The target is a bacterial toxin.

Target sequence: MEEFEFDDEKSRANLAKHGIDFDTAQELWQDPDLLEIQAKTEGEPRFLIIGRVGAKHWSAVVTYREGRIRLISVRRSRKREVELYEC

Starting minibinder: NMISRAEYDRRLNRLFNRFRPVHREYLRKMRGLEESGASDAGKERLRREYARRFRPIKLQLIRVMGYYRDDGE

Folding the sequences together gives this model.
């Protein structure tokens, strides 16, 4: 069972902007085909997570802190992200 | 190390242009096997054949996708 953390204000803003809050976005980790890409960043490693919630594909940006998944943002997957996910 | 948005798009375009025809071929063949009632072993052979063909392109795509940018910034 994954453990998640996030900023509640950011989750509410994400719901308003992208149509999903971070509680619902946790369902991505139930996708057995979930794809993880480590971003090329300077500092705390960030990961792009591509997966499905229901019939829709979502892309999340996360970090890992002390064995917990910190959700930073979640949006609808872009066409190229869906294509990578499906290959 | 970051790359420009234009260079990111160019790299992805080149790789996806190589990927998409092979992926369509795979999907057509898999659909044909499913419609003909092919065995699980037959479908798995097709999957393994195409996994070997996809892997170099997918690995390159994953490396370039690490330069992703949030266009809503």
């Amino acid at each position: 069972m994954e453990e998640f953390e996030f900023d509640d204000e950011k989750s509410r803003a994400n719901l308003a902007k992208h149509g999903i809050d971070f509680d619902t976005a946790q369902e991505l980790w139930q996708d057995p085909d979930l794809l993880e890409i480590q971003a090329k960043t300077e500092g705390e490693p960030r990961f792009l997570i591509i997966g499905r919630v229901g019939a829709k594909h979502w892309s999340a940006v996360v970090t890992y802190r002390e064995g917990r998944i910190r959700l930073i943002s979640v949006r609808r997957s872009r066409k190229r992200e869906v294509e990578l996910y499906e290959c | 190390n970051m790359i420009s948005r234009a260079e990111y798009d160019r790299r992805l375009n080149r790789l996806f242009n190589r990927f998409r025809p092979v992926h369509r071929e795979y999907l057509r063949k898999m659909r044909g096997l499913e419609e003909s009632g092919a065995s699980d072993a037959g479908k798995e052979r097709l999957r393994r054949e195409y996994a070997r063909r996809f892997r170099p392109i997918k690995l390159q795509l994953i490396r370039v996708m690490g330069y992703y940018r949030d266009d809503g910034e």

All structures and binding effects described here are computed predictions, and none is a measurement.

The D9K/F16Q variant ranks far lower than the starting design, which serves as the baseline. In the binder's first helix, Asp9 originally forms a salt bridge with target Arg80, and Phe16 rests against target Arg80 and Glu83. The variant cannot be placed reliably, but a lysine facing arginine and the loss of an aromatic surface could both contribute.

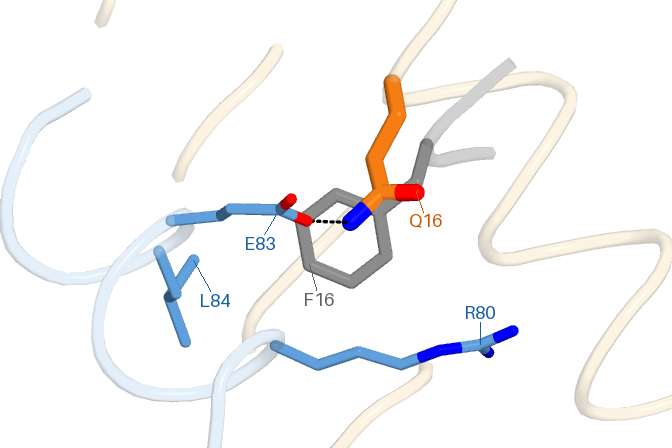
F16Q near target Arg80, Glu83 and Leu84, with the old side chain gray, the new one orange and target residues blue. The close-ups each come from a single predicted structure, whose polar contacts are dashed; some don't hold up in repeat predictions, and the text doesn't count them.

R63K/Y67I gives a predicted loss. Both positions lie in the binder's second helix, where Tyr67 lies against target Lys40 and Arg63 only grazes it. The new contacts are uncertain; a branched isoleucine may cover the lysine's hydrocarbon stem less well than a flat ring.

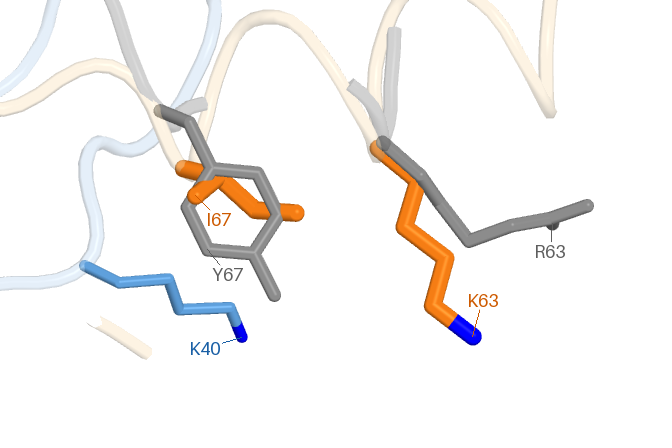
Y67I and R63K beside target Lys40.

The F16V/F19P variant is a much poorer predicted binder. In the baseline, binder Phe16 covers target Arg80 and Glu83, while binder Phe19 meets target Cys87. No dependable complex emerges once both rings are gone, and proline, which lacks a backbone amide hydrogen, may also distort the first helix.

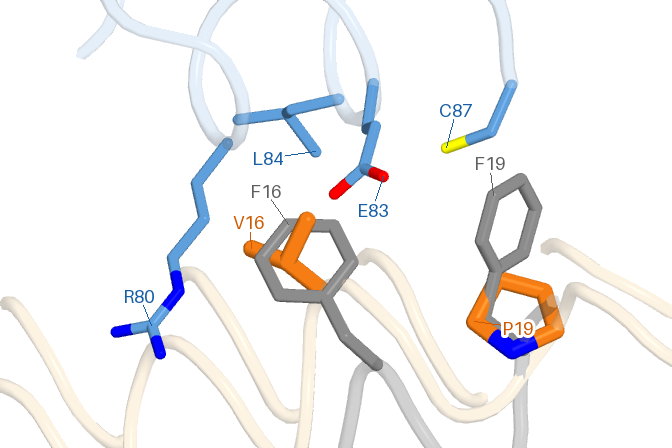
F16V/F19P laid onto the earlier design's pose, with target Arg80, Glu83, Leu84 and Cys87.

L12F/L61R underperforms severely in silico. Binder Leu12, in the first helix, normally touches target Arg80, and binder Leu61, in the second, sits against target Leu84. The variant's placement is unresolved. Putting a charge against leucine is a plausible cost, although the added bulk at position 12 may matter too.

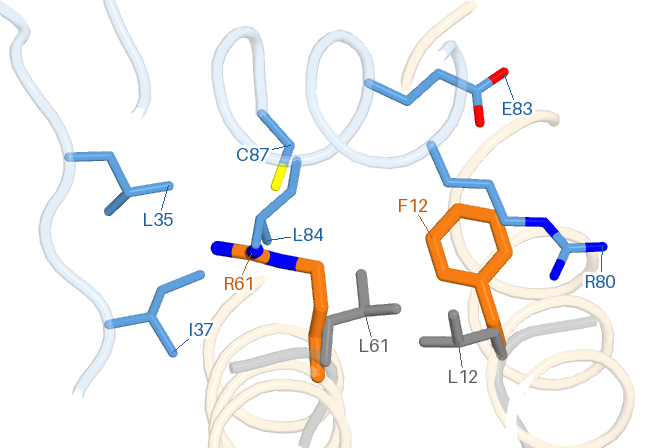
L12F/L61R superposed on the earlier design's pose, with target residues including Ile37, Arg80 and Leu84.

With F16M/R20E, the design ranks lower. Binder Arg20 lies close to the like charge of target Arg80 but pairs with target Glu83, so glutamate could simply exchange one repulsion for another. Methionine also offers those target residues a more flexible surface than binder Phe16 does. No trustworthy structure is available to test either explanation.

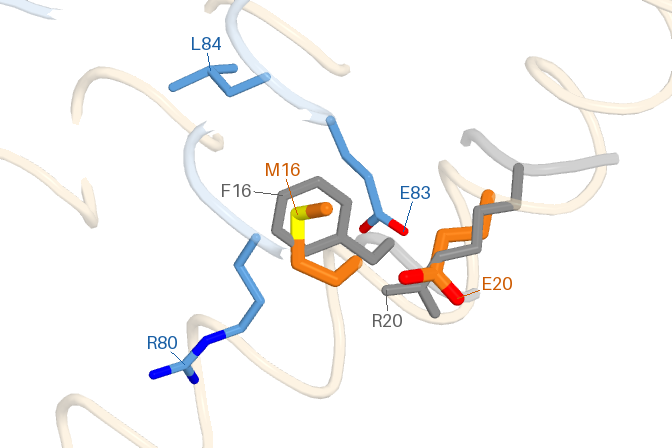
F16M/R20E with target Arg80, Glu83 and Leu84.

The single replacement R69A produces a predicted gain and becomes the baseline. In the binder's C-terminal loop, Arg69 makes a backbone hydrogen bond to target Arg78, whereas Ala69 settles against target Ala39 and Leu48. Binder Asp70 now reaches target Ala39 and forms a salt bridge with target Arg46. Meanwhile, binder Tyr68 leaves target Ala39 and Leu48, and binder Met65 leaves target Ile37. The loop appears to rearrange so that a small nonpolar side chain occupies this hydrophobic patch.

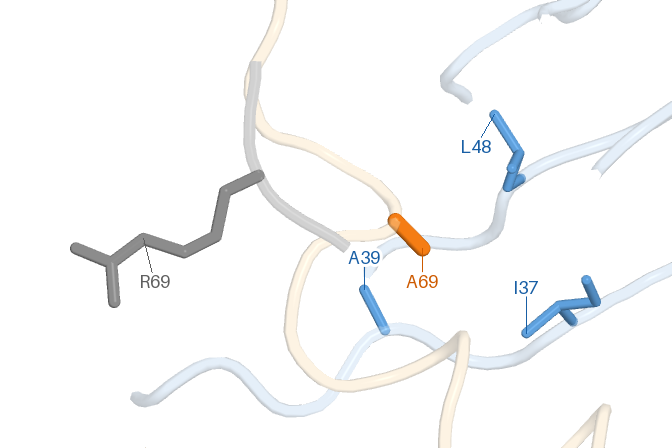
R69A with target Ile37, Ala39 and Leu48, the old binder laid onto the new pose.

F16R/A69I is a poorer predicted binder than this new baseline. Binder Ile69 keeps alanine's contacts with target Ala39 and Leu48. Binder Arg16 forms a salt bridge with target Glu83, but presses a positive charge against target Arg80 where phenylalanine was neutral. That target arginine also loses its hydrogen bond with binder Asn13 and now lies near binder Arg5. Repulsion is a reasonable explanation, though the larger residue at position 69 may share the blame.

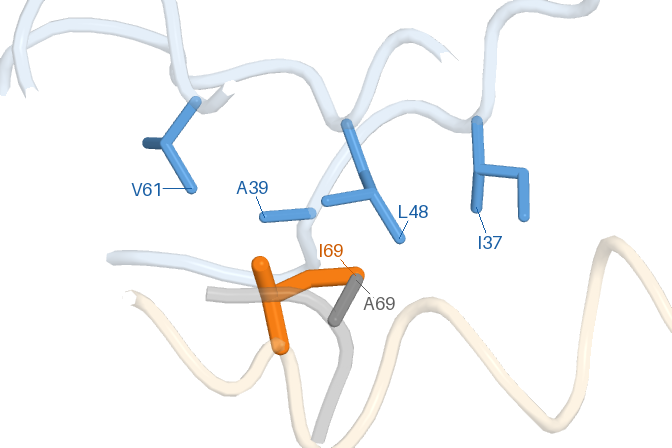
A69I among target Ile37, Ala39, Leu48 and Val61.

A large predicted loss follows K58V/I62L. In the baseline's second helix, Lys58 lies along target Cys87 and hydrogen-bonds to its backbone, while Ile62 contacts target Ile37 and Leu84. The variant has no well-defined binding mode. Valine cannot supply the side-chain hydrogen bond, and leucine's different branching may fit the hydrophobic surface less well.

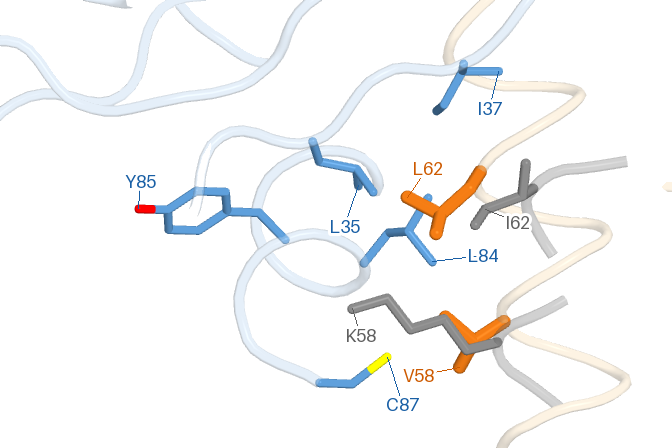
K58V/I62L laid onto the earlier design's pose, with target residues including Ile37, Leu84 and Cys87.

The R20I/M65Q variant ranks far below the baseline. It removes the salt bridge from binder Arg20 to target Glu83 and puts a polar amide where binder Met65 nestles against target Glu81 and Leu84. Weaker nonpolar packing at position 65 is a possible cause, but the replacements are not separated and the modelled complex is unreliable.

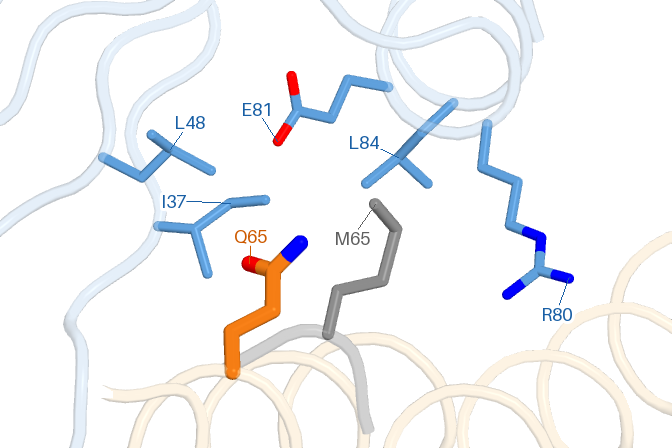
M65Q with target Ile37, Leu48, Arg80, Glu81 and Leu84.

A41R leaves the ranking essentially unchanged and is not kept. Neither alanine nor arginine at this position in the binder's second helix makes a lasting contact with the target. A backbone hydrogen bond appears between binder Asp71 and target Arg78, without evident benefit.

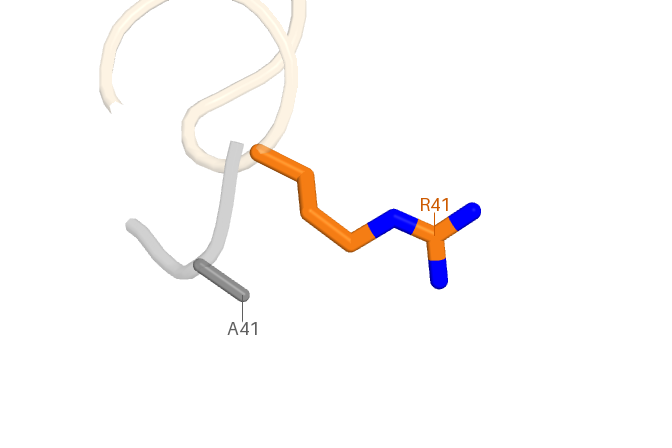
A41R, with no target residue close enough to be drawn.

Y67F/D70P underperforms by a wide margin in silico. Binder Phe67 preserves tyrosine's contact with target Lys40. In the loop, Pro70 touches target Leu48, giving up aspartate's contact with target Ala39 and its salt bridge to target Arg46. Those losses and proline's constrained backbone suggest position 70 as the main cause, although the missing tyrosine hydroxyl is not tested alone.

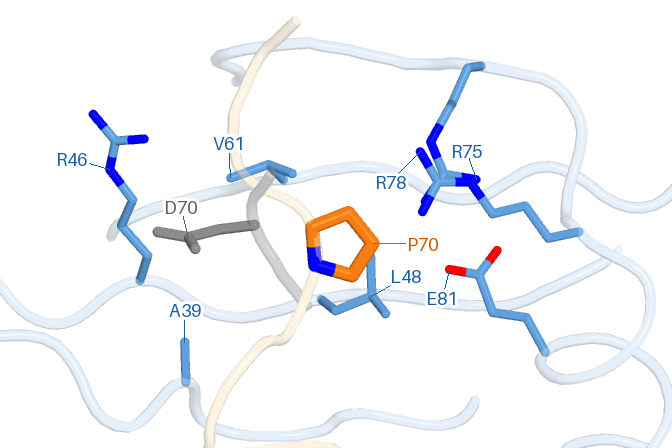
D70P with target residues including Ala39, Arg46, Leu48 and Val61.

The conservative replacement D71E ranks about level with the baseline, which is retained. The salt bridge from binder Asp71 to target Arg78 gives way to a backbone hydrogen bond from Glu71, and binder Asp70 loses its pairing with target Arg46. These loop salt bridges therefore seem dispensable.

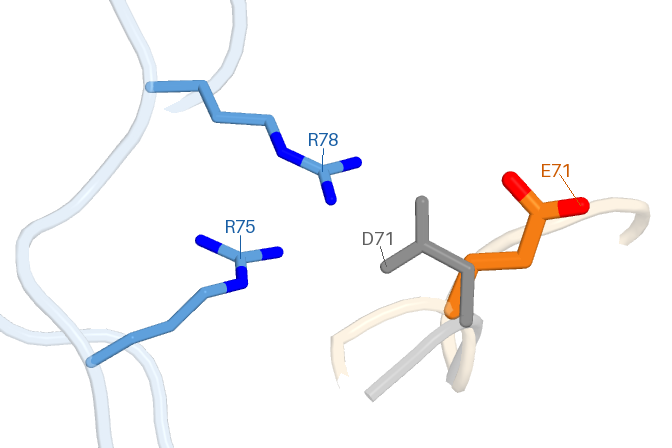
D71E beside target Arg75 and Arg78.

R63D/D70L outperforms the baseline in silico, and both replacements are carried forward. Where binder Arg63 only brushes target Lys40, Asp63 forms a salt bridge and a backbone hydrogen bond with it. Binder Leu70 trades aspartate's salt bridge for packing against target Arg46 and Val61, while staying on target Ala39. Further along the loop, binder Glu73 gains contact with target Val61 and a hydrogen bond to target Ser73. Both charge complementarity and better nonpolar coverage of the target's strands may contribute.

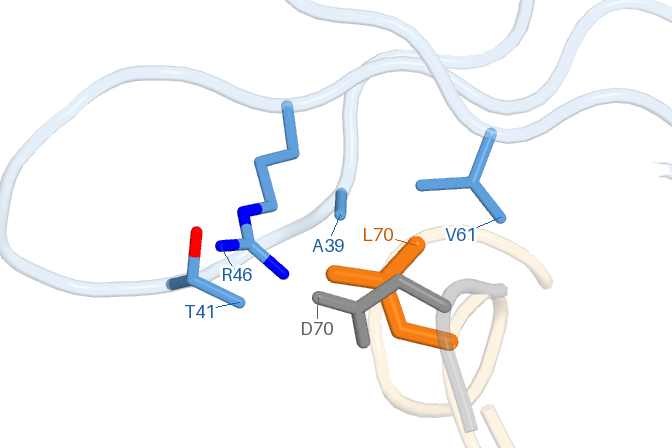
D70L with target Ala39, Thr41, Arg46 and Val61.

F19L/E73F brings a large predicted gain and becomes the baseline. Binder Leu19 keeps phenylalanine's contact with target Cys87, now joined by binder His23. At the binder's C terminus, Glu73 touches target Val61, hydrogen-bonds to target Ser73 and pairs with target Arg75. Phe73 instead spreads across the target's Leu48, Ser59, Ala60, Val61, Ser73, Val74 and Arg75, and makes a backbone hydrogen bond to target Lys17. Seating a ring on this sheet probably explains much of the gain, though the pair is assessed only together.

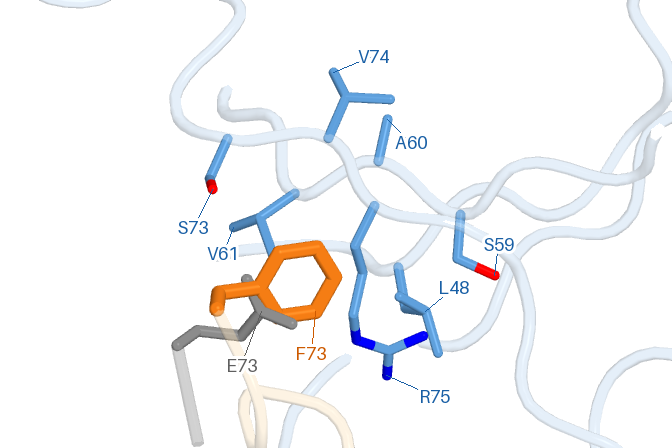
E73F with target Leu48, Ser59, Ala60, Val61, Ser73, Val74 and Arg75.

The R20F/F54K variant is a better predicted binder, and both replacements are kept. Binder Phe20 gives up arginine's salt bridge with target Glu83, but lies against both that residue and target Cys87, with no positive charge near target Arg80. In the second helix, Lys54 replaces phenylalanine's packing against target Cys87 with a hydrogen bond to its backbone, as binder Lys58 loses the equivalent bond. Reduced repulsion and a rearranged grip on the end of the target chain are both plausible contributors.

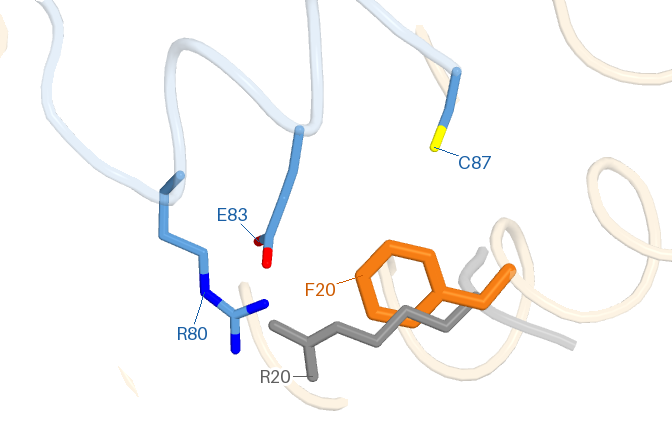
R20F beside target Arg80, Glu83 and Cys87.

K58L/F73D ranks lower. Binder Lys58 lies along target Leu84 and Cys87 and hydrogen-bonds to the backbone of the former, which Leu58 scarcely reaches. Binder Asp73 only skims target Val61 and Ser73, forfeiting the ring's broad contact with the sheet, and binder Asp71 loses its backbone hydrogen bond to target Arg75. Either replacement could account for the decline.

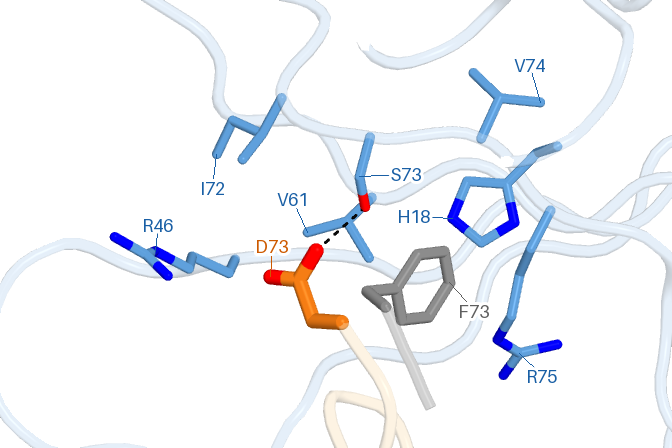
F73D with target residues including Val61, Ser73, Val74 and Arg75.

G72Q yields neither a clear predicted gain nor a loss, so glycine stays. In the binder's loop, Gly72 has only glancing contact with target His18, Arg75 and Arg78. Gln72 adds a hydrogen bond to target Arg78, which may do little more than replace bonds to water.

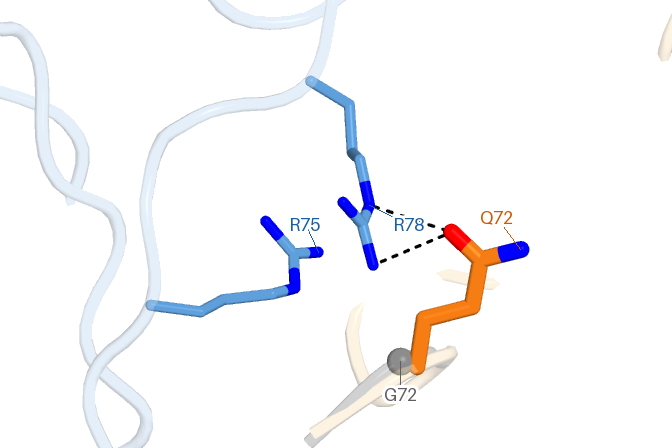
G72Q near target Arg75 and Arg78.

On its own, F16V underperforms in silico. Binder Phe16 rests on target Arg80, Glu83 and Leu84, whereas valine hardly reaches that helix. Binder Leu12 and Met65 also lose contact with target Arg80. This isolated replacement suggests that the large ring supports the surrounding packing, consistent with the losses in every earlier variant that removes it.

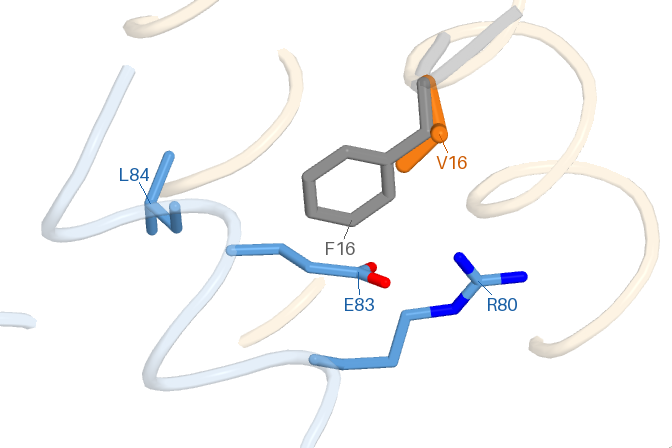
F16V with target Arg80, Glu83 and Leu84.

F73Y performs about as well as the baseline in silico and is not adopted. Binder Tyr73 stays on target Leu48 and Val61 and against Arg75, adding contact with target Arg78 and a hydrogen bond to target Glu81. It gives up phenylalanine's other sheet contacts and the backbone bond to target Lys17. The changes apparently offset each other.

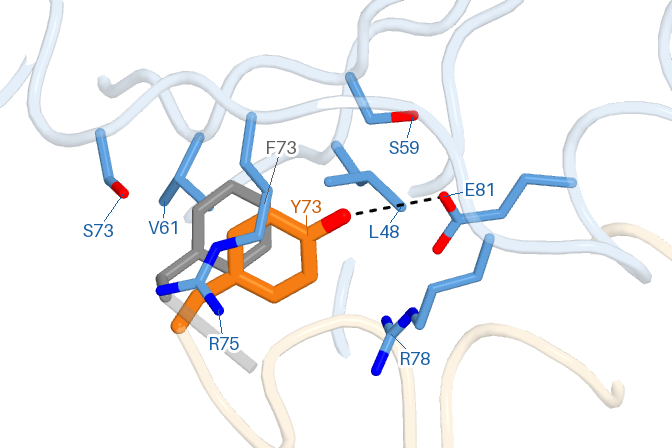
F73Y with target residues including Leu48, Val61, Arg75, Arg78 and Glu81.

The best design overall carries F19L/R20F/F54K/R63D/R69A/D70L/E73F. It ranks far higher than the starting design, and its interface is predicted with confidence.

Final minibinder: NMISRAEYDRRLNRLFNRLFPVHREYLRKMRGLEESGASDAGKERLRREYARRKRPIKLQLIDVMGYYALDGF

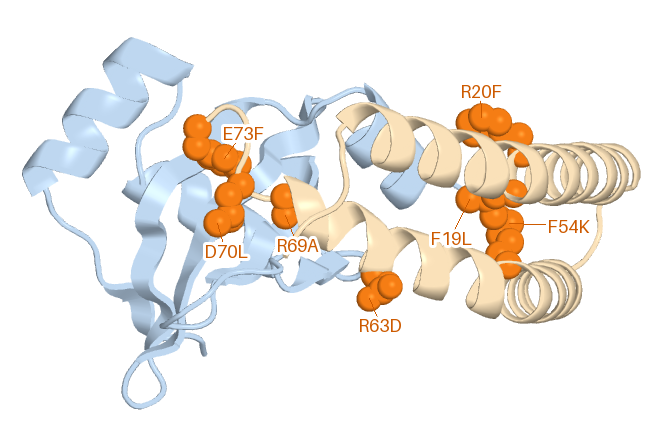
The whole final complex, with the target pale blue, the binder pale orange and side chains that differ from the start as orange spheres.

The predictions favor a binder that covers both the target's C-terminal helix and the neighboring sheet with largely nonpolar side chains. Against target Arg80, Glu83, Leu84 and Cys87, they favor phenylalanine at binder position 16, supported by hydrophobic residues at 12, 19, 20, 61 and 65, with binder Ile62 on nearby target Ile37. On the sheet, the preferred binder loop has a small alanine at 69, leucine at 70 and an aromatic ring, phenylalanine or tyrosine, at 73. Polar contacts complete the arrangement: binder Asp63 pairs with target Lys40, and binder Lys54 and Lys58 hydrogen-bond to the backbone at the target's C-terminal end. The preferences for Phe16 and Ala69 rest on single replacements, while most others are inferred from pairs.

The same results argue against positive charge facing target Arg80, polar replacements at binder positions 61 and 65, shorter side chains at 16, 58 and 73, and proline in the contacting helix or loop. Adjusting polar contacts at binder positions 71 and 72, or changing a remote position such as 41, offers little predicted benefit.